Nanobody mutations against lipoprotein MlpJ

The target is lipoprotein MlpJ from Borreliella burgdorferi: CNSNDNDTLKNNAQQTKSRKKRDLSQEELPQQEKITLTSDEEKMFTSLINVFKYTIEKLNNEIQGCMNGNKSKCNDFFDWLSEDIQKQKELAGAFTKVYNFLKSKAQNETFDTYIKGAIDCKKNTPQDCNKNNKYGDGDNLIEQYFRGVANDMSNRNSNEEIYQYLKDELLKEDNHYAGLTANWQN

The starting nanobody, numbered sequentially like the target, is: ELQLVESGGGLVQAGGSLTVSCAASGRRKLLLVMGWSRQAPGKERELVAGILRDGSTNYADSVKGRFTISRDNAKNTLYLQMNSLKPEDTAMYYCAASVFYSSSVITLSDFKYWGQGTQVTVSG

Predicted complex (target, then binder):
């Protein structure tokens, strides 16, 4: 849609109450339905994008799906996704479980800072990066989760296949999520 | 700490069969990937077979069709059934594992934990 009031800055979400304007002063104008993210969905989707883009950028030589200089494939997916609000809503919902688990470990850091810290630790000081189990018990489980998912999603052949894989993987209780959660002792 | 302990190695005649197994003990971990590697004297270590938690496998070309990898996820136990053994299969066989994988095609770089190895010697 053309409403680029990407005034997400202004939270156009506050205008999702179109039904309340429906008294007779609306005059039956045929209006486009406007699909928007709720505040929570916007937070989740924004964090999802920020942390996956950061992972791919910082660890690009370890993510085979972006190999051969195919960083544009991974960037093309995010650009493609930016144009589809319904898919953004679905991914925000799917990401919530992982977000909540990891946020519960972050102490006083924001989610984005905490995850990026785990990626930076892997990139810069991988032998000592997790000495206090900050990013997972015995292993940098945070970095492993995001790198593992990024690798698997980038092995797909189209943006739609990448989207479907990412949504399904974020919802899974096994595979990468189990590697993250079952190996982390509080 | 997680420990991997291999067993089942030994001497076998060419054409014979042998099963090696690996038990994980110590600190419990959910292992997303397990595998077998081998190293013959004077040669580099090579991947023999790998297996993901979902049962997906890959094999070195030199053993495909003769060896079968399997795992019991509940017990963190790994097996390698070796059939039609040849003298060139003689090697120290190592169990390996990790809580992480980066590709569905498993390579030696995916493994963090390693066993001490079990010797397989194929005579004839």
């Amino acid at each position: 849609c053309n409403s680029n009031d990407n005034d997400t800055l202004k939270n156009n979400a506050q205008q999702t109450k179109s039904r309340k304007k429906r008294d007779l002063s609306q005059e039956e104008l045929p209006q486009q339905e406007k699909i928007t993210l709720t505040s929570d969905e916007e937070k989740m989707f924004t964090s999802l994008i920020n942390v996956f883009k950061y992972t791919i950028e910082k660890l690009n030589n370890e993510i085979q799906g972006c190999m051969n200089g195919n960083k544009s494939k991974c960037n093309d997916f995010f650009d493609w996704l930016s144009e589809d609000i319904q898919k953004q809503k679905e991914l925000a919902g799917a990401f919530t479980k992982v977000y909540n688990f990891l946020k519960s470990k972050a102490q006083n850091e924001t989610f984005d800072t905490y995850i990026k810290g785990a990626i930076d630790c892997k990139k810069n000081t991988p032998q000592d990066c997790n000495k206090n189990n900050k990013y997972g018990d015995g292993d940098n489980l945070i970095e492993q989760y995001f790198r593992g998912v990024a690798n698997d999603m980038s092995n797909r052949n189209s943006n739609e296949e990448i989207y479907q894989y990412l949504k399904d993987e974020l919802l899974k209780e096994d595979n990468h999520y189990a590697g993250l959660t079952a190996n982390w002792q509080n | 700490e997680l420990q991997l302990v291999e067993s089942g190695g030994g001497l076998v005649q060419a054409g014979g069969s042998l099963t090696v197994s690996c038990a994980a003990s110590g600190r419990r971990k959910l292992l997303l990937v397990m595998g077998w590697s081998r190293q013959a004297p004077g040669k580099e270590r090579e991947l023999v077979a790998g297996i993901l938690r979902d049962g997906s496998t890959n094999y070195a070309d030199s053993v495909k069709g003769r060896f079968t990898i399997s795992r019991d996820n509940a017990k963190n136990t790994l097996y390698l059934q070796m059939n039609s053994l040849k003298p060139e299969d003689t090697a120290m066989y190592y169990c390996a594992a990790s809580v992480f994988y980066s590709s569905s095609v498993i390579t030696l770089s995916d493994f963090k934990y390693w066993g001490q190895g079990t010797q397989v010697t194929v005579s004839g």

All structures and outcomes here come from computation, and none has been measured in an experiment.

1. We begin with V99->G in the binder's CDR3, and the mutant ranks better than the starting design. Valine rests against the target's N183, whereas glycine only grazes that residue and G179. Less contact does not explain a gain, though removing the branched side chain may let the loop settle more comfortably. We carry G99 forward.

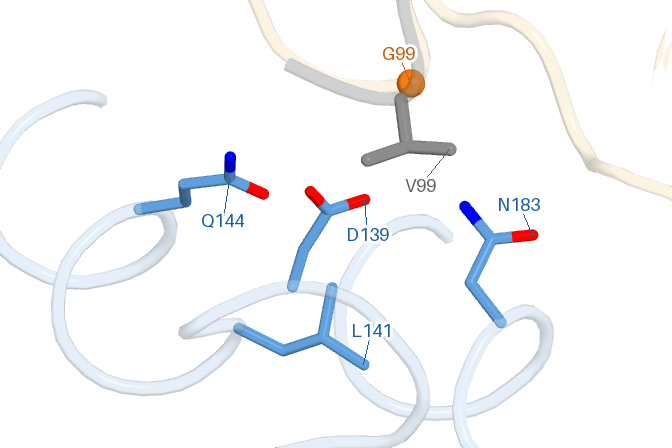
Binder mutation V99->G, with the old residue in gray, the new one in orange and target residues D139, L141, Q144 and N183 in blue. The close-ups each come from a single predicted structure, whose polar contacts are dashed; the description keeps to bonds found in a majority of the models.

2. Next we pair L30->Y in CDR1 with S103->R in CDR3, and the result is about level with the best design so far. Tyrosine keeps leucine's contacts with target A178, A182 and N183 and adds a hydrogen bond to the backbone of N175. Where serine only brushes target Q64, arginine lies against it and hydrogen bonds to both Q64 and N155. However, binder R53 loses its salt bridge to target D174, and binder Y101 and S102 each lose a hydrogen bond. The gains and losses may cancel, and neither mutation is kept.

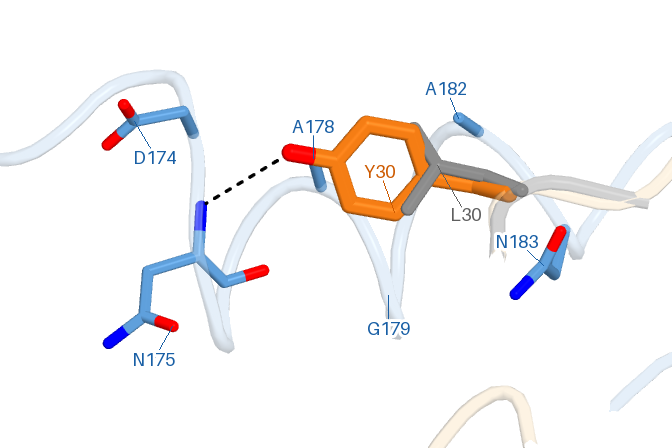
Binder mutation L30->Y with target residues D174, N175, A178, A182 and N183.

3. With R53->Y in CDR2, the design ranks far worse. Arginine forms a salt bridge with target D174; tyrosine lies against D174 and N175 but has no positive charge to offer. The salt bridge from binder R27 to target D137 disappears as well. A neutral ring seems a poor substitute beside this acidic residue, so R53 stays.

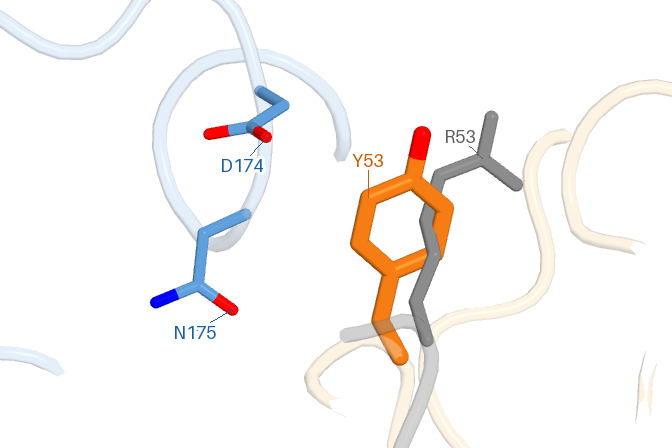
Binder mutation R53->Y beside target D174 and N175.

4. The CDR1 mutation R28->Q leaves the ranking about the same. R28 hydrogen bonds through its backbone to target Q185, which glutamine hardly reaches. Over in CDR3, binder S102 loses its bond to target N151, while binder S103 gains bonds to the target backbone at N151 and D152. This looks like an even exchange, and we keep R28.

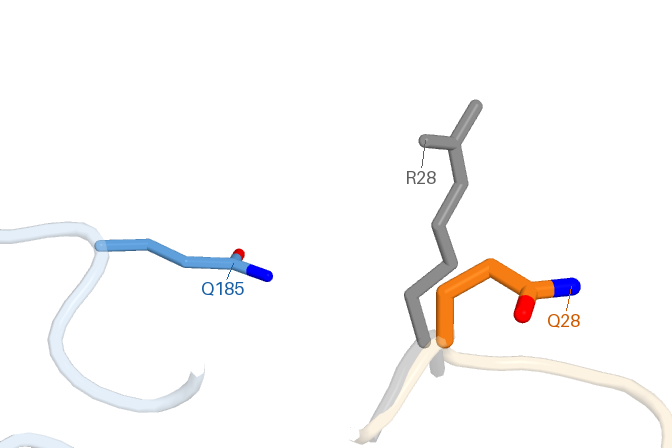
Binder mutation R28->Q beside target Q185.

5. At the same position, R28->N also ranks about even with the best design so far. The backbone bond to target Q185 again fades to a glancing contact, this time with no other change at the interface. We can infer that this bond contributes little. The mutation is not carried forward.

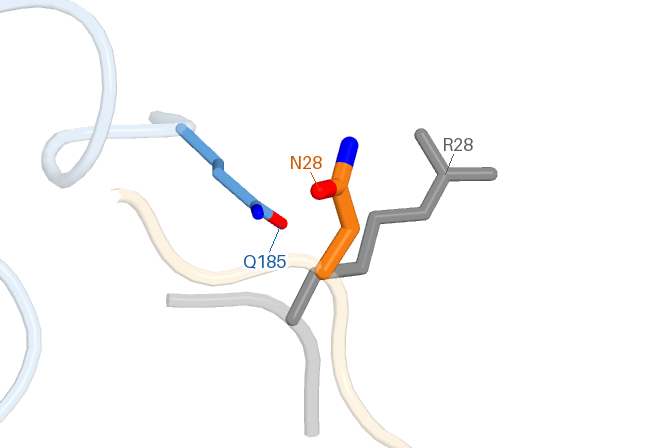
Binder mutation R28->N beside target Q185.

6. Now we combine L30->V in CDR1 with S56->N in CDR2, and the mutant ranks better. The shorter valine gives up target A182 but keeps the nonpolar contact with A178 and the backbone bond to N183. Nearby, binder L32 gains contact with target H176. Binder position 56 has no lasting contact with the target as either serine or asparagine. A better fit of CDR1 along the target helix is plausible, but we cannot assign the gain to either mutation alone. Both go forward.

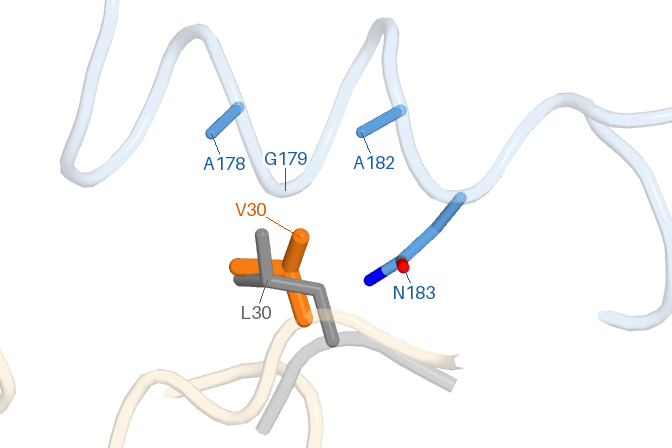
Binder mutation L30->V with target A178, G179, A182 and N183.

7. In CDR3, S102->E ranks worse than the best design so far. Glutamate preserves serine's backbone bond to target N151 and adds a salt bridge with R147, while binder R28 loses its bond to target Q185. These contacts do not readily explain the drop. Perhaps taking water away from the carboxylate costs more than the new charge pair returns. S102 remains.

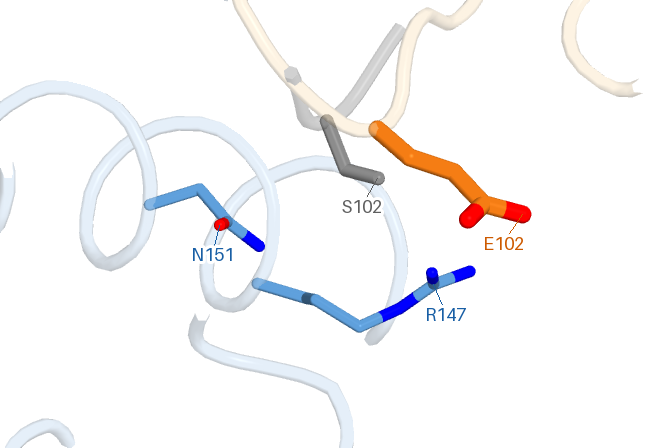
Binder mutation S102->E with target R147 and N151.

8. Putting R53->Q in CDR2 together with S102->W in CDR3 gives a far worse ranking. Glutamine trades the salt bridge with target D174 for a hydrogen bond to the backbone of N175. Tryptophan keeps the backbone bond to target N151 and leans on R147, but binder Y101 loses its hydrogen bond to target H176 and its close fit against D152. The missing charge echoes R53->Y, although the bulky tryptophan may share the blame. We keep neither.

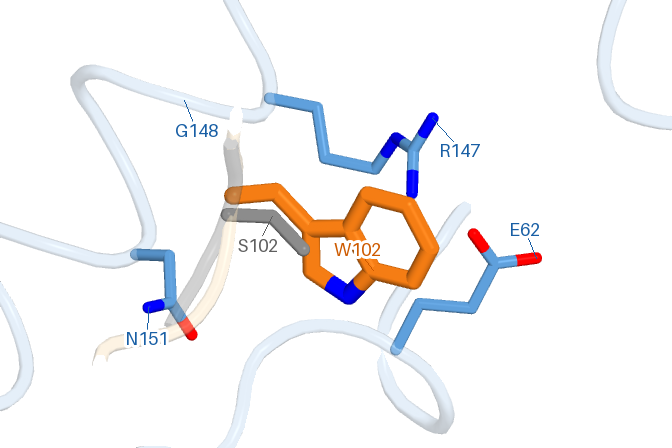
Binder mutation S102->W with target E62, R147, G148 and N151.

9. Back in CDR1, the V30->F mutant ranks far worse. Phenylalanine retains valine's contacts with target A178 and N183 and extends to D174 and N175. Binder R53 loses its hold on target D174, and binder Y101 its hydrogen bond to target H176. The ring may be displacing useful polar contacts. Tyrosine here accompanies the same losses in mutant 2 without a drop, perhaps because that mutant adds hydrogen bonds in return. V30 stays.

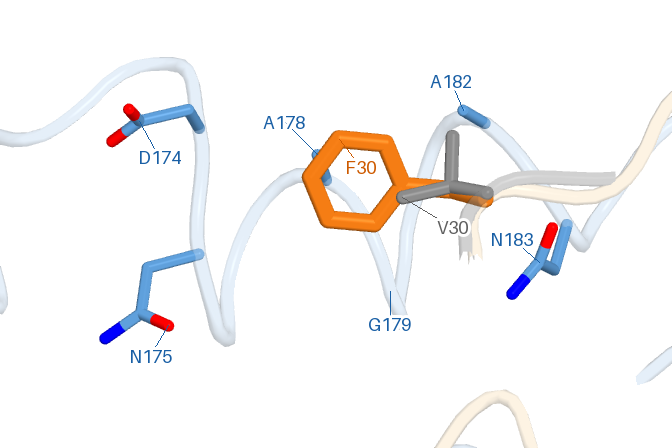
Binder mutation V30->F with target D174, N175, A178, A182 and N183.

10. The single CDR3 mutation F100->L ranks far worse. Phenylalanine lies against target Q144 and R147, whose long side chains offer a good surface for a flat ring. With leucine, the complex cannot be modelled reliably, so we have no new contacts to interpret. The ring may help to seat the loop, and we retain it.

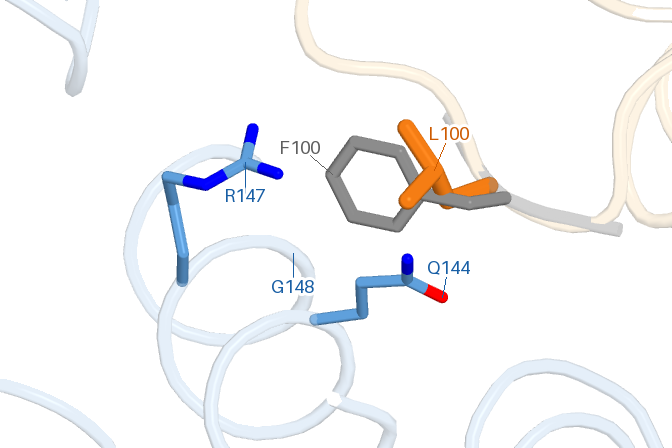
Binder mutation F100->L with target Q144, R147 and G148.

11. When V30->L in CDR1 comes with K112->N in CDR3, the design ranks far worse. Leucine regains the contact with target A182. Asparagine cannot replace lysine's salt bridge with target D139 and only skims D139 and Q144. Binder K29 picks up a salt bridge to that aspartate, but binder R53 loses its own to target D174. Disrupting the two existing charge pairs is a plausible cause, though the mutations' effects cannot be separated. Both are dropped.

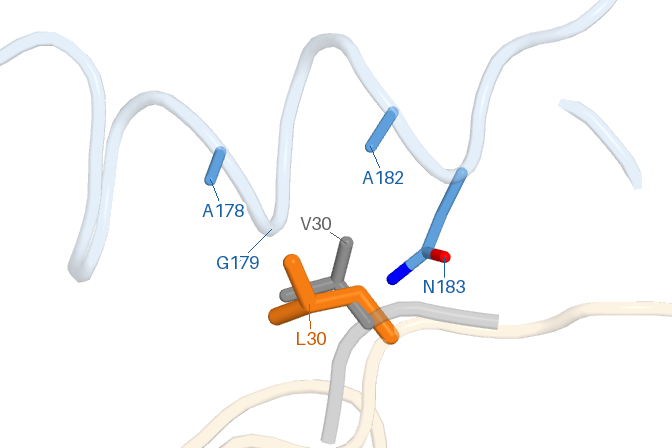
Binder mutation V30->L with target A178, G179, A182 and N183.

12. Here F100->L is paired with S109->E, also in CDR3, and the ranking is far worse. Leucine sits against target D139 instead of Q144 and R147, and binder position 109 makes no steady contact before or after. Binder L32 shifts from target N175 and H176 to G179, and binder D54 comes close to target D152, an unfavorable meeting of negative charges. Since F100->L alone causes a large drop, losing the ring could be enough to explain this one. Neither mutation is kept.

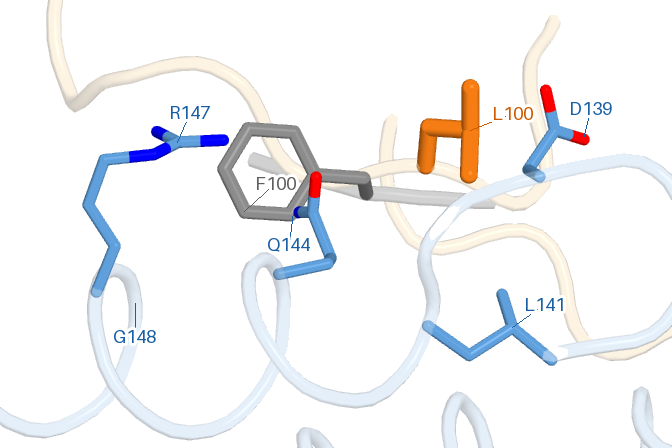
Binder mutation F100->L with target D139, L141, Q144, R147 and G148.

13. Two CDR1 mutations, R28->K and V30->R, together rank far worse. Lysine preserves the backbone bond to target Q185, and arginine keeps valine's contacts with target A178 and N183 while adding A182. The losses lie elsewhere: binder L32 no longer touches target H176, and binder Y101 loses its bond to that histidine and its fit against target D152. A long, charged side chain may suit this alanine patch poorly, but it is not tested alone. The best design so far is unchanged.

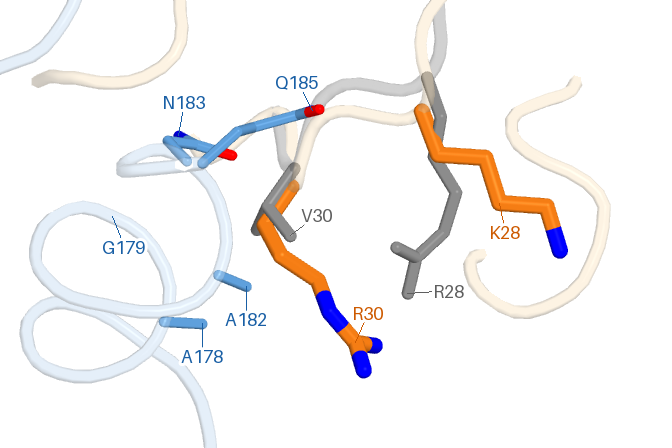
Binder mutations V30->R and R28->K with target A178, G179, A182, N183 and Q185.

14. With V33->I in CDR1, the mutant ranks better. Neither residue makes steady contact with the target, and the only change at the interface is that binder L32 loses touch with target H176. The contacts therefore do not explain the gain. The extra carbon might improve packing within the nanobody and so support its loops. We carry I33 forward.

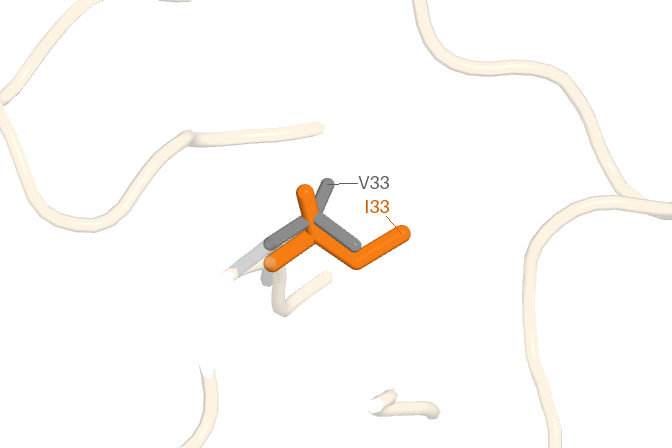
Binder mutation V33->I, with no target residue near enough to be drawn.

15. On this new background, V30->F ranks far worse than the best design so far. As before, the ring reaches beyond valine's contacts to target D174 and N175, and binder R53 loses its salt bridge. This time the hydrogen bond that binder Y101 gives up is the one to target N175. The repetition supports the idea that phenylalanine crowds its polar neighbors without replacing their bonds. We keep valine.

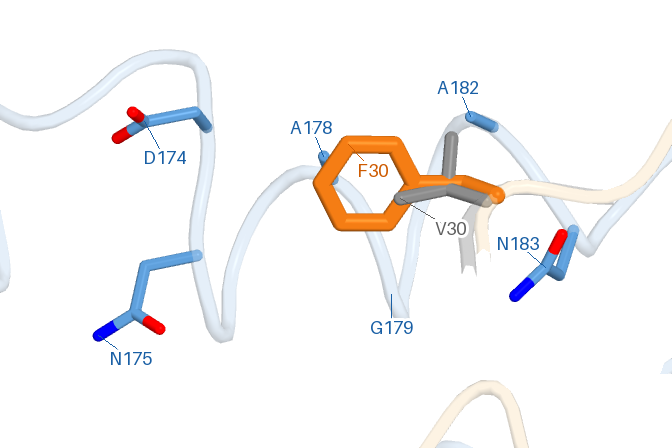
Binder mutation V30->F with target D174, N175, A178, A182 and N183.

16. The mutant carrying K29->T in CDR1 and Y101->L in CDR3 ranks far worse. Binder position 29 only brushes target N183 in either form. Y101 hydrogen bonds to target D152, N175 and H176, whereas leucine rests against N175 and H176 with just a backbone bond to the histidine. The nanobody also shifts, and its R27 loses the salt bridge to target D137 and the hydrogen bond to Q185. Losing tyrosine's ring and hydroxyl is a plausible cause, although the paired mutation prevents a firm assignment. Neither goes forward.

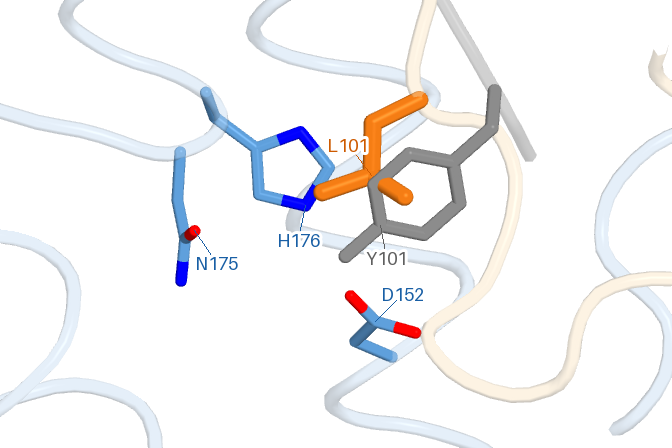
Binder mutation Y101->L with target D152, N175 and H176.

17. Combining R28->S in CDR1 with R53->K in CDR2 makes the design rank worse. Serine maintains the backbone bond to target Q185. Lysine keeps the positive charge, yet it loses arginine's contact and salt bridge with target D174 and finds no other steady partner. Arginine's reach and broad guanidinium group may matter as well as its charge, though an effect of the serine cannot be excluded. Both mutations are left out.

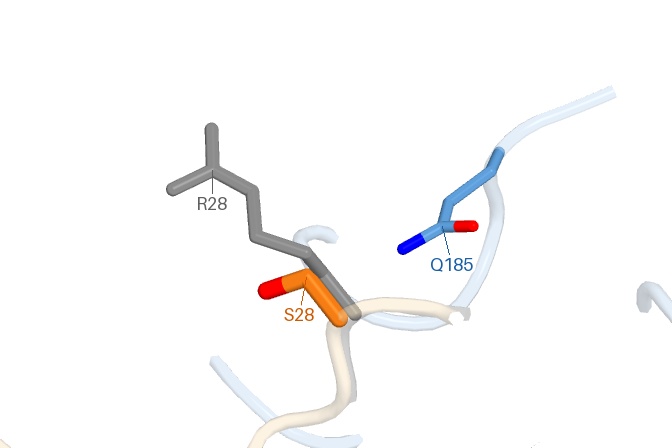
Binder mutation R28->S beside target Q185.

The best design overall is mutant 14, which carries L30->V, V33->I, S56->N and V99->G. It ranks far better than the starting nanobody, and its interface is predicted with confidence.

Its sequence is: ELQLVESGGGLVQAGGSLTVSCAASGRRKVLLIMGWSRQAPGKERELVAGILRDGNTNYADSVKGRFTISRDNAKNTLYLQMNSLKPEDTAMYYCAASGFYSSSVITLSDFKYWGQGTQVTVSG

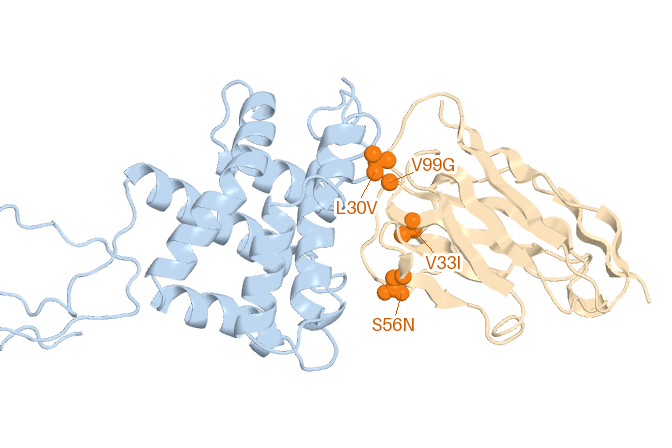
The final complex, with the target in pale blue, the binder in pale orange and the side chains that differ from the start as orange spheres.

So what does MlpJ want from a binder? The predictions favor two aromatic residues in CDR3: F100 lying against target Q144 and R147, and Y101 hydrogen bonding to target D152, N175 and H176. Around them, they favor positive side chains facing the target's loop aspartates, with binder R53 at target D174, binder K112 at target D139 and binder R27 at target D137. Of these three, R53 has the best support, since K112 is changed only in a pair and R27 is never mutated.

The favored binder also has a compact valine at 30 against target A178, glycine at 99, isoleucine at 33, and serine at 102 with its backbone bonded to target N151. Its N56 has no separately established role, and its position 28 tolerates glutamine or asparagine. The predictions argue against phenylalanine at 30, tyrosine at 53, leucine at 100 and glutamate at 102. From paired mutations, they also caution against arginine at 30, glutamine or lysine at 53, leucine at 101, tryptophan at 102 and asparagine at 112. Overall, they favor modest changes that leave the aromatic contacts and salt bridges in place over larger side chains that simply touch more of the target.